Student: The target is an HTH arsR-type domain-containing protein: MRPLIHPAIDDVRPEAILHALSDPARAAIFARIMRAGCVEACSALAAVGDRVIPKSSLSNHFKILREAGLIRSERAGVEVRNHSRWDEIEARFPGLLPGIINAYAATPAGNADGIAALDDD

The starting nanobody, numbered sequentially along its chain, is: QVQLQESGGGLVQPGGSLRLSCAASGDTLSLFIEGWYRQSPGKQRELVATIFGDYAFNHVYSVKGRFTISRENAKNAWYLQMNSLKPEDTGVYYCHAIDIDGEQSWGQGTQVTVSS

The predicted pose of the binder on its target:
């Protein structure tokens, strides 16, 4: 089994962070890791809402998050524990993560009809 | 599908406090950003505060330090604690959420009126 690969903070690339958070499902997984603190295993995150994410897809999401530098993964026997590197990324790239998240929050799907948003002017 | 219901609005004197609550039901584990919007009379609806993971963000400068958003994971609920209320905080407050498909959910709104 290959070792879990984590970039040193100085090697973290902003384009890797942007790619990792471009998928709302992957952003939701990252949020779940933060809420839970030290999160055990993929199995604790296998269900997102009424959806069941296949283990192979979930493993790939964790790989992308880990290699982008957003999470740190540690093996504990056959389990992998994940925790957030948000504070490291915020120190390295101030405002990057809040900017991405706030853009998601400010994108009005109901107003994304376009016409409704313009009519509010 | 996620359904949101606000509560806790009302009439309050300037300097007073209110706590708004948003109760979510349905596919609530799919939500990744939760928050509050408000719409003041004659103005466009504006994003007030959001939660992502365990990080809270204020989006309106004039409420910084007065409004606090929080989440109670066990109840699928989030709150807006509003302290030191001013007449300009008057408006309809909407809870809001975004799921993993990018779909947005809105409550019906709760009126907050700050007047002497």
């Amino acid at each position: 089994m290959r070792p879990l690969i984590h970039p040193a903070i100085d090697d973290v690339r902003p384009e890797a962070i942007l790619h990792a958070l471009s998928d709302p499902a992957r952003a939701a997984i990252f949020a779940r890791i933060m809420r839970a603190g030290c999160v055990e295993a993929c199995s604790a995150l296998a269900a997102v809402g009424d959806r069941v994410i296949p283990k192979s897809s979930l493993s790939n999401h964790f790989k992308i998050l880990r290699e982008a530098g957003l999470i740190r993964s540690e093996r504990a026997g056959v389990e992998v524990r994940n925790h957030s590197r948000w504070d490291e990324i915020e120190a390295r790239f101030p405002g990057l993560l809040p900017g991405i998240i706030n853009a998601y929050a400010a994108t009005p799907a109901g107003n994304a009809d376009g016409i409704a948003a313009l009519d509010d002017d | 599908q996620v359904q949101l219901q606000e509560s806790g609005g009302g009439l309050v004197q300037p300097g007073g406090s209110l706590r708004l609550s948003c109760a979510a039901s349905g596919d609530t584990l799919s939500l990744f950003i939760e928050g509050w919007y408000r719409q003041s009379p004659g103005k466009q609806r504006e994003l007030v505060a959001t939660i992502f993971g365990d990080y809270a963000f204020n989006h309106v400068y004039s409420v910084k330090g007065r409004f606090t958003i929080s989440r109670e994971n066990a109840k699928n609920a989030w709150y807006l604690q509003m302290n030191s209320l001013k007449p300009e905080d008057t408006g309809v407050y909407y809870c809001h959420a975004i799921d993993i498909d990018g779909e947005q959910s809105w409550g019906q709104g709760t009126q907050v009126t700050v007047s002497s």

Tutor: Every structure and binding effect here is a computed prediction, presumably a reasonable guess, and none is measured.

Student: The first variant has F32D and D54W. Binder F32 in CDR1 rests against target P24, A27, A28 and Y104, and binder D54 in CDR2 against target M34. Would you keep it or drop it?

Tutor: Drop it; predicted binding suffers badly, and no reliable complex emerges. A charge on that nonpolar patch is probably costly, though the bulky tryptophan may contribute.

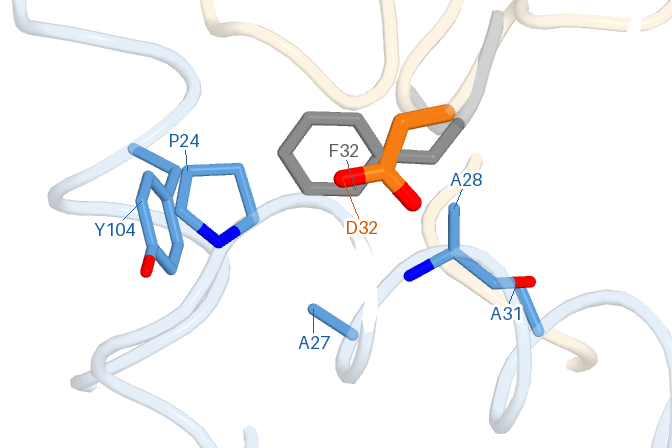
F32D laid onto the earlier pose, with the old side chain gray, the new one orange, and target P24, A27, A28 and Y104 blue. Only one of the repeated predictions is pictured each time, with dashes for its possible hydrogen bonds; the description keeps to bonds found in a majority of the models.

Student: Binder G53 in CDR2 grazes target A31, M34 and R35, while binder D101 in CDR3 forms a salt bridge with target R51. Should I worry about G53Y with D101L?

Tutor: Yes, binding is predicted to worsen. The tyrosine meets target M34, the leucine lies against R51 without pairing its charge, and the binder shifts. Either the added bulk or the lost bridge could be responsible.

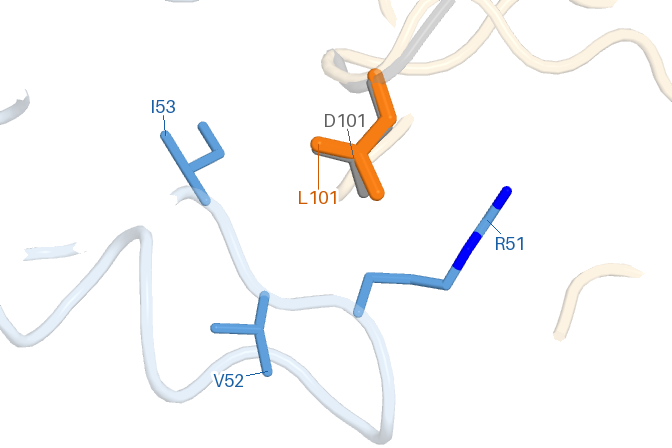
D101L near target R51, V52 and I53, with the old binder laid onto the new pose.

Student: Binder I98 in CDR3 only brushes target Y104 and A105. Does I98S make binding less effective?

Tutor: No, about equally effective in the model. Serine hydrogen-bonds to the backbone of target Y104, but binder L47 and T50 lose their packing with target A105. Gains and losses may cancel.

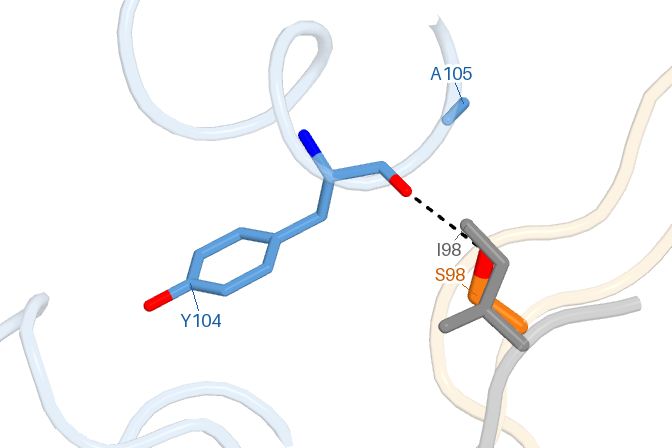
I98S beside target Y104 and A105.

Student: Binder H59 in CDR2 leans on target N102. Does H59T push affinity up or down?

Tutor: Neither direction, the prediction suggests. The shorter threonine hardly reaches N102, so that contact probably contributes little.

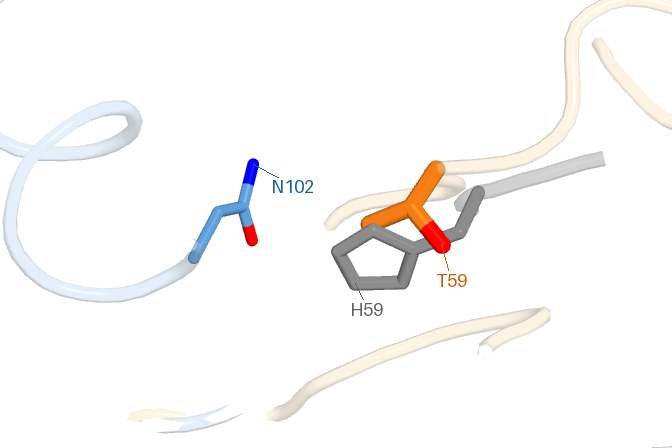
H59T beside target N102.

Student: Binder F57 in CDR2 sits against target W86 and P98. Would you keep F57W?

Tutor: Either way; predicted binding hardly shifts, so the working design retains F57. The larger ring also reaches target I101, perhaps offset by lost contacts elsewhere, including binder D27's hydrogen bond to the backbone of target D50.

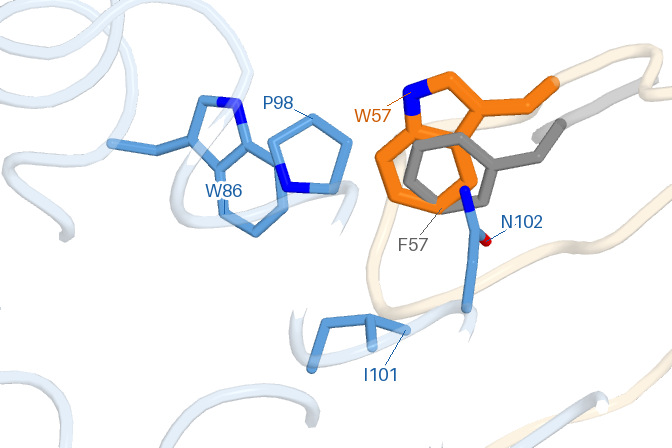
F57W among target W86, P98, I101 and N102.

Student: F32D returns, now with D101E. I'm worried about changing both the ring on target P24, A27, A28 and Y104 and the bridge to target R51. Should I be?

Tutor: Yes, predicted binding is far worse, with no trustworthy placement. Glutamate preserves the charge, and both variants containing F32D fare badly, so suspicion falls on losing the ring, although neither isolates it.

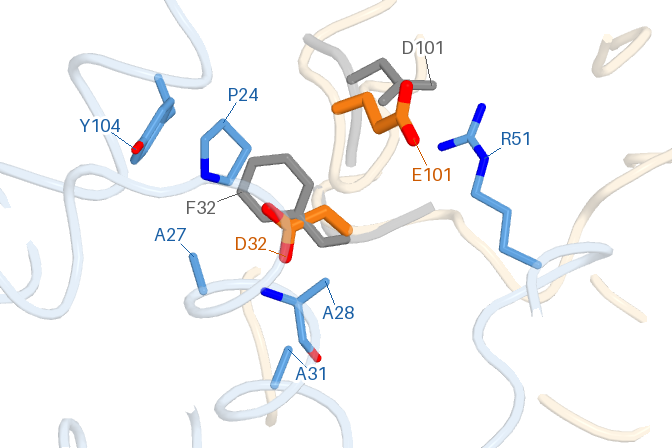
F32D and D101E laid onto the earlier pose, near target P24, A28, R51 and Y104.

Student: Binder A56 in CDR2 has no consistent contact, and binder Q104 in CDR3 skims target T107, P108 and A109. Do A56S and Q104E render the binder less effective?

Tutor: No, it's expected to bind about equally well. The glutamate and binder I98 settle against target P108, while the serine finds no steady partner. That extra packing apparently adds little.

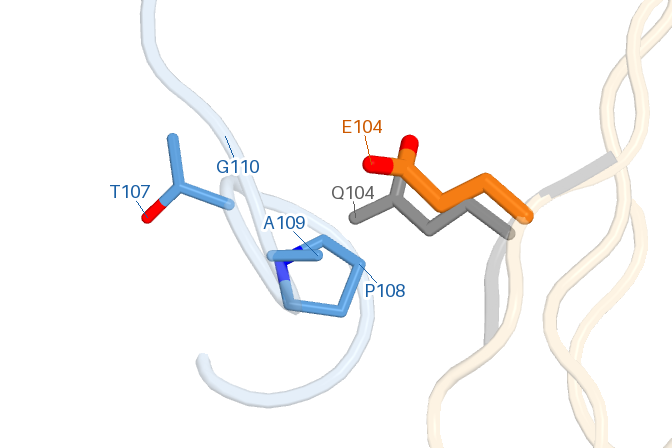
Q104E beside target T107, P108 and A109.

Student: Binder F52 in CDR2 nestles among target A27, F30, A31, M34, W86 and I101. I'd welcome your opinion on whether F52M moves affinity up or down.

Tutor: Down, sharply, in the prediction, leaving no dependable pose. Methionine is hydrophobic too, but its flexible chain probably cannot fill this pocket between helices as a flat ring does.

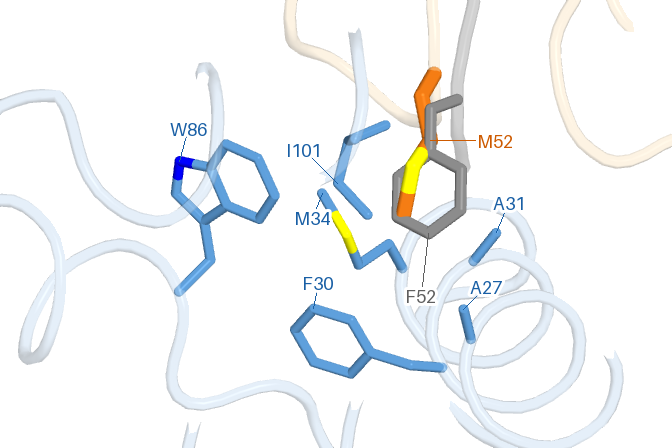
F52M among target F30, M34, W86 and I101.

Student: Next, F52R replaces that same pocket ring, and S30R changes a CDR1 residue that just reaches target V48. Keep or drop?

Tutor: Drop it; modelled binding suffers greatly, and the binder has no convincing position. Burying arginine's charge in a hydrophobic pocket is the likely problem, though S30R's share is unknown.

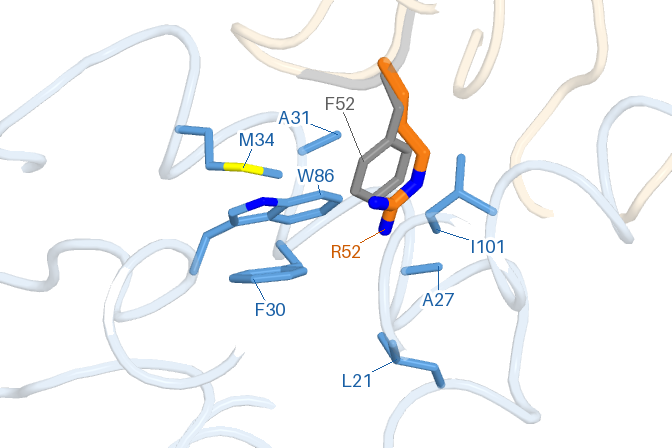
F52R laid onto the earlier pose, among target F30, M34, W86 and I101.

Student: Binder I100 in CDR3 touches target A25, A28 and R51. Might I100L wreck binding?

Tutor: No, it seems to leave predicted binding alone. Leucine contacts target A25 and V52, and its backbone hydrogen-bonds to that of A25, while binder D27 loses its bond to target D50. This spot appears to tolerate a different shape.

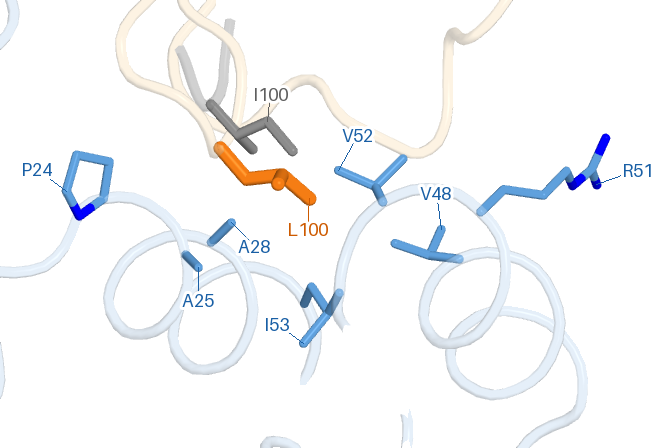
I100L near target A25, A28, R51 and V52.

Student: Binder D27 in CDR1 lies against target G49 and D50, bonding to the latter's backbone, and binder G53 lightly touches target A31, M34 and R35. Is the binder less effective with D27M and G53P?

Tutor: Yes, far less by prediction, with no reliable complex to inspect. Proline might distort the loop beside binder F52, but I can't separate that from replacing D27.

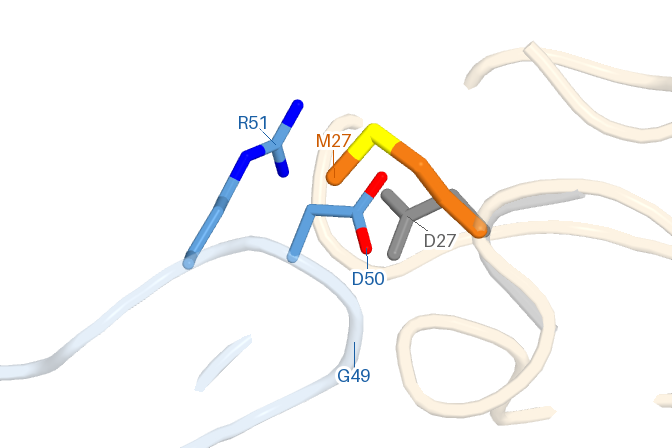
D27M laid onto the earlier pose, near target G49, D50 and R51.

Student: Back at binder F52, in the pocket lined by target F30, M34, W86 and I101, does F52V send affinity up or down?

Tutor: Far down, as computed, again without a credible pose. Valine is probably too short. Together with methionine's result, this suggests that hydrophobicity alone is insufficient here.

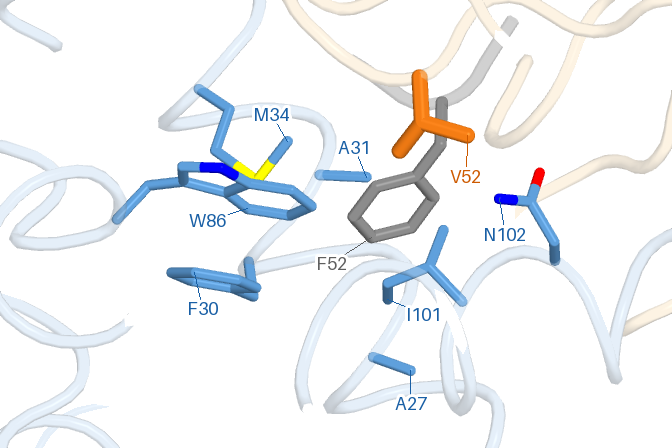
F52V among target F30, M34, W86 and I101.

Student: Binder L29 in CDR1 contacts target V48, and binder I100 contacts target A25, A28 and R51. Would you keep L29F with I100K?

Tutor: Either way; expected binding is about the same, so the working design is still the starting one. Both new residues touch target V52, and the lysine residue hydrogen-bonds to the backbones of target A25 and V52. Binder D101 loses its bridge to target R51, perhaps cancelling those gains.

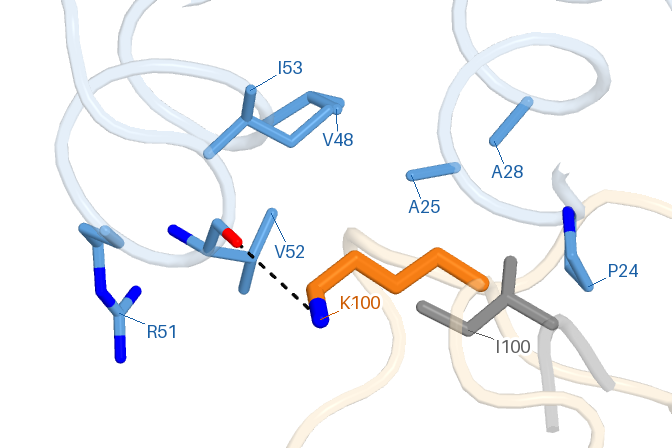
I100K near target A25, R51 and V52.

Student: In CDR3, binder I98 only brushes target Y104 and A105, and binder E103 has no steady partner. Should I worry about I98L with E103R?

Tutor: No, the pair is predicted to enhance binding, and this becomes the working design. Leucine rests against target Y104, while arginine makes no consistent contact. Leucine's different branching may fit the ring better, but the charge reversal could act at a distance, so neither gets sole credit.

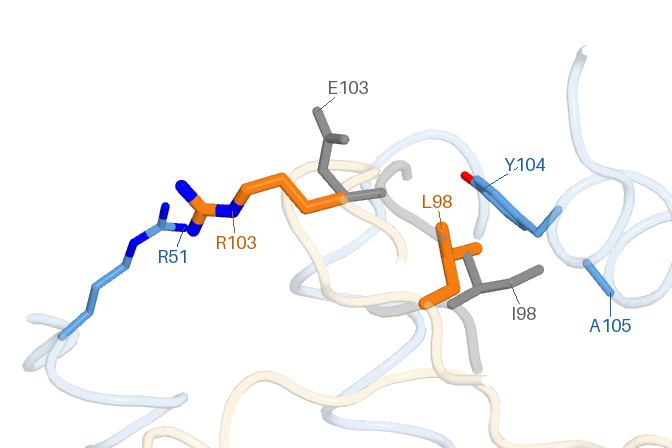
I98L and E103R with target R51, Y104 and A105.

Student: Binder Q104 now just grazes target P108. Does Q104H render the binder less effective?

Tutor: No, more effective in the model, so it joins the working design. Histidine lies against target T107 and P108, and binder W106 also gains contact with T107. A flat ring probably gives this target loop a better surface to rest on.

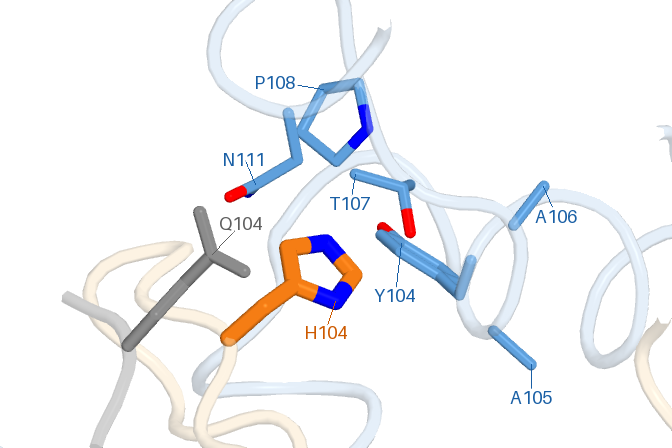
Q104H beside target A106, T107 and P108.

Student: Binder L98 touches target Y104, and binder H104 touches target T107 and P108. Do L98I and H104E push affinity up or down?

Tutor: Down, by prediction, so neither is carried forward. Isoleucine meets target A105 instead of Y104, glutamate holds only T107, and binder W106 loses its contact there. Undoing the recent packing probably explains the decline, though each substitution's share is unclear.

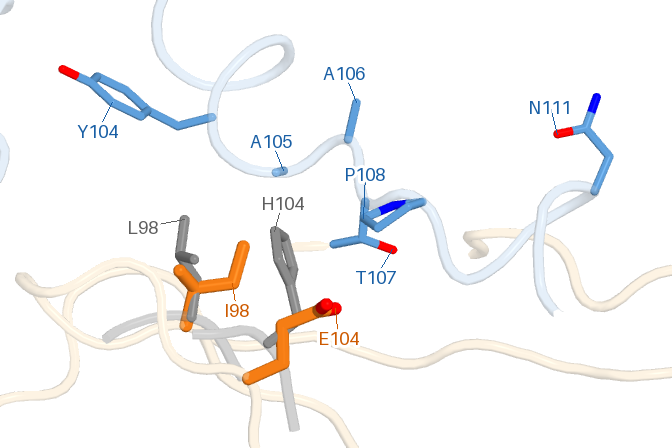
H104E and L98I near target Y104, A105, T107 and P108.

Student: Binder Y55 in CDR2 lies along target M34 and W86 and hydrogen-bonds to target D87. Would you keep Y55K or drop it?

Tutor: Keep it; predicted binding improves, and it enters the working design. Lysine still contacts M34 and W86 and now forms a salt bridge with D87. Its carbon chain seems to stand in for the ring, while its charged tip suits the acid better.

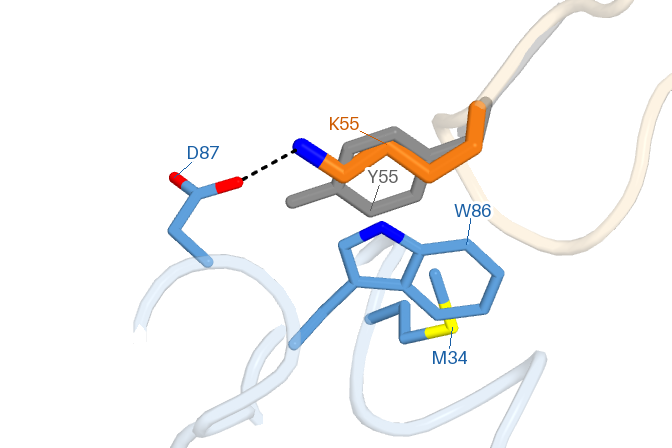
Y55K with target M34, W86 and D87.

Student: Binder D27 touches target G49 and bonds to the backbone of target D50, close to that residue's own negative charge. I'm worried D27E might wreck binding. Should I be?

Tutor: No, modelled binding is about unchanged, and D27 stays. Glutamate loses the packing and hydrogen bond while remaining near the like charge, and binder R45 loses contact with target I115. The contacts don't explain why this costs so little.

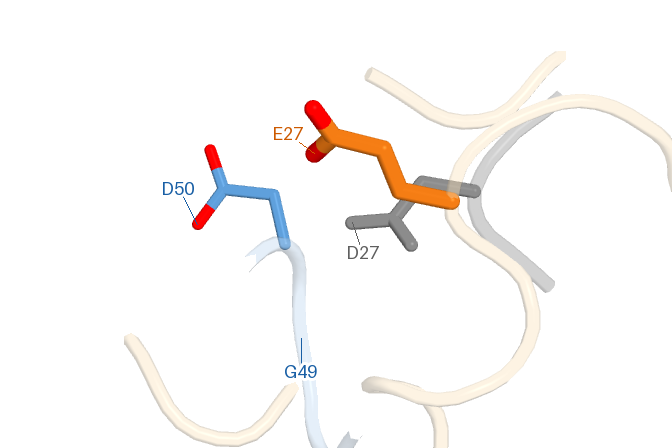
D27E beside target G49 and D50.

Student: Which design comes out best overall?

Tutor: The one carrying Y55K, I98L, E103R and Q104H, which has a confidently modelled interface and is predicted to bind far better than the start: QVQLQESGGGLVQPGGSLRLSCAASGDTLSLFIEGWYRQSPGKQRELVATIFGDKAFNHVYSVKGRFTISRENAKNAWYLQMNSLKPEDTGVYYCHALDIDGRHSWGQGTQVTVSS

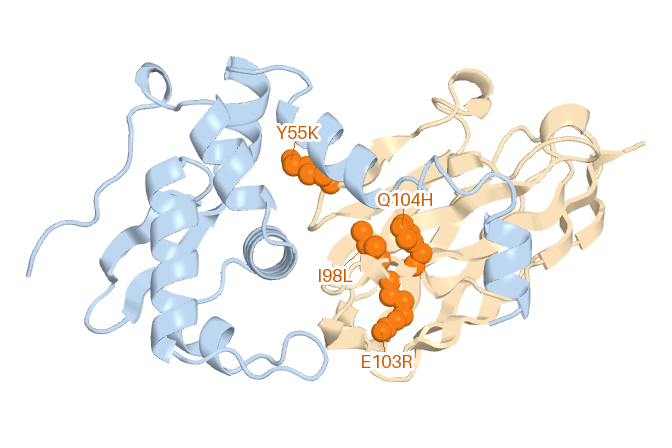
The whole final complex, with the target pale blue, the binder pale orange and the side chains that differ from the start as orange spheres.

Student: So what does this target want from a binder?

Tutor: The predictions favor an aromatic core against its helices. The clearest case is binder F52, in the pocket around target F30, M34, W86 and I101. Binder F32, on target P24, A27, A28 and Y104, probably matters too.

Around that core, they favor lysine at binder position 55 to pair with target D87, and histidine at binder position 104 against target T107 and P108. Binder L98 on target Y104 is favored in combination with binder R103. An acid at binder position 101 complements target R51, though one variant loses that bridge at no overall cost. Binder positions 57, 59 and 100 tolerate the substitutions tried.

They argue against flexible, small or charged replacements for binder F52. Less certainly, because those substitutions come in pairs, they also disfavor aspartate at binder position 32 and tyrosine or proline in place of binder G53.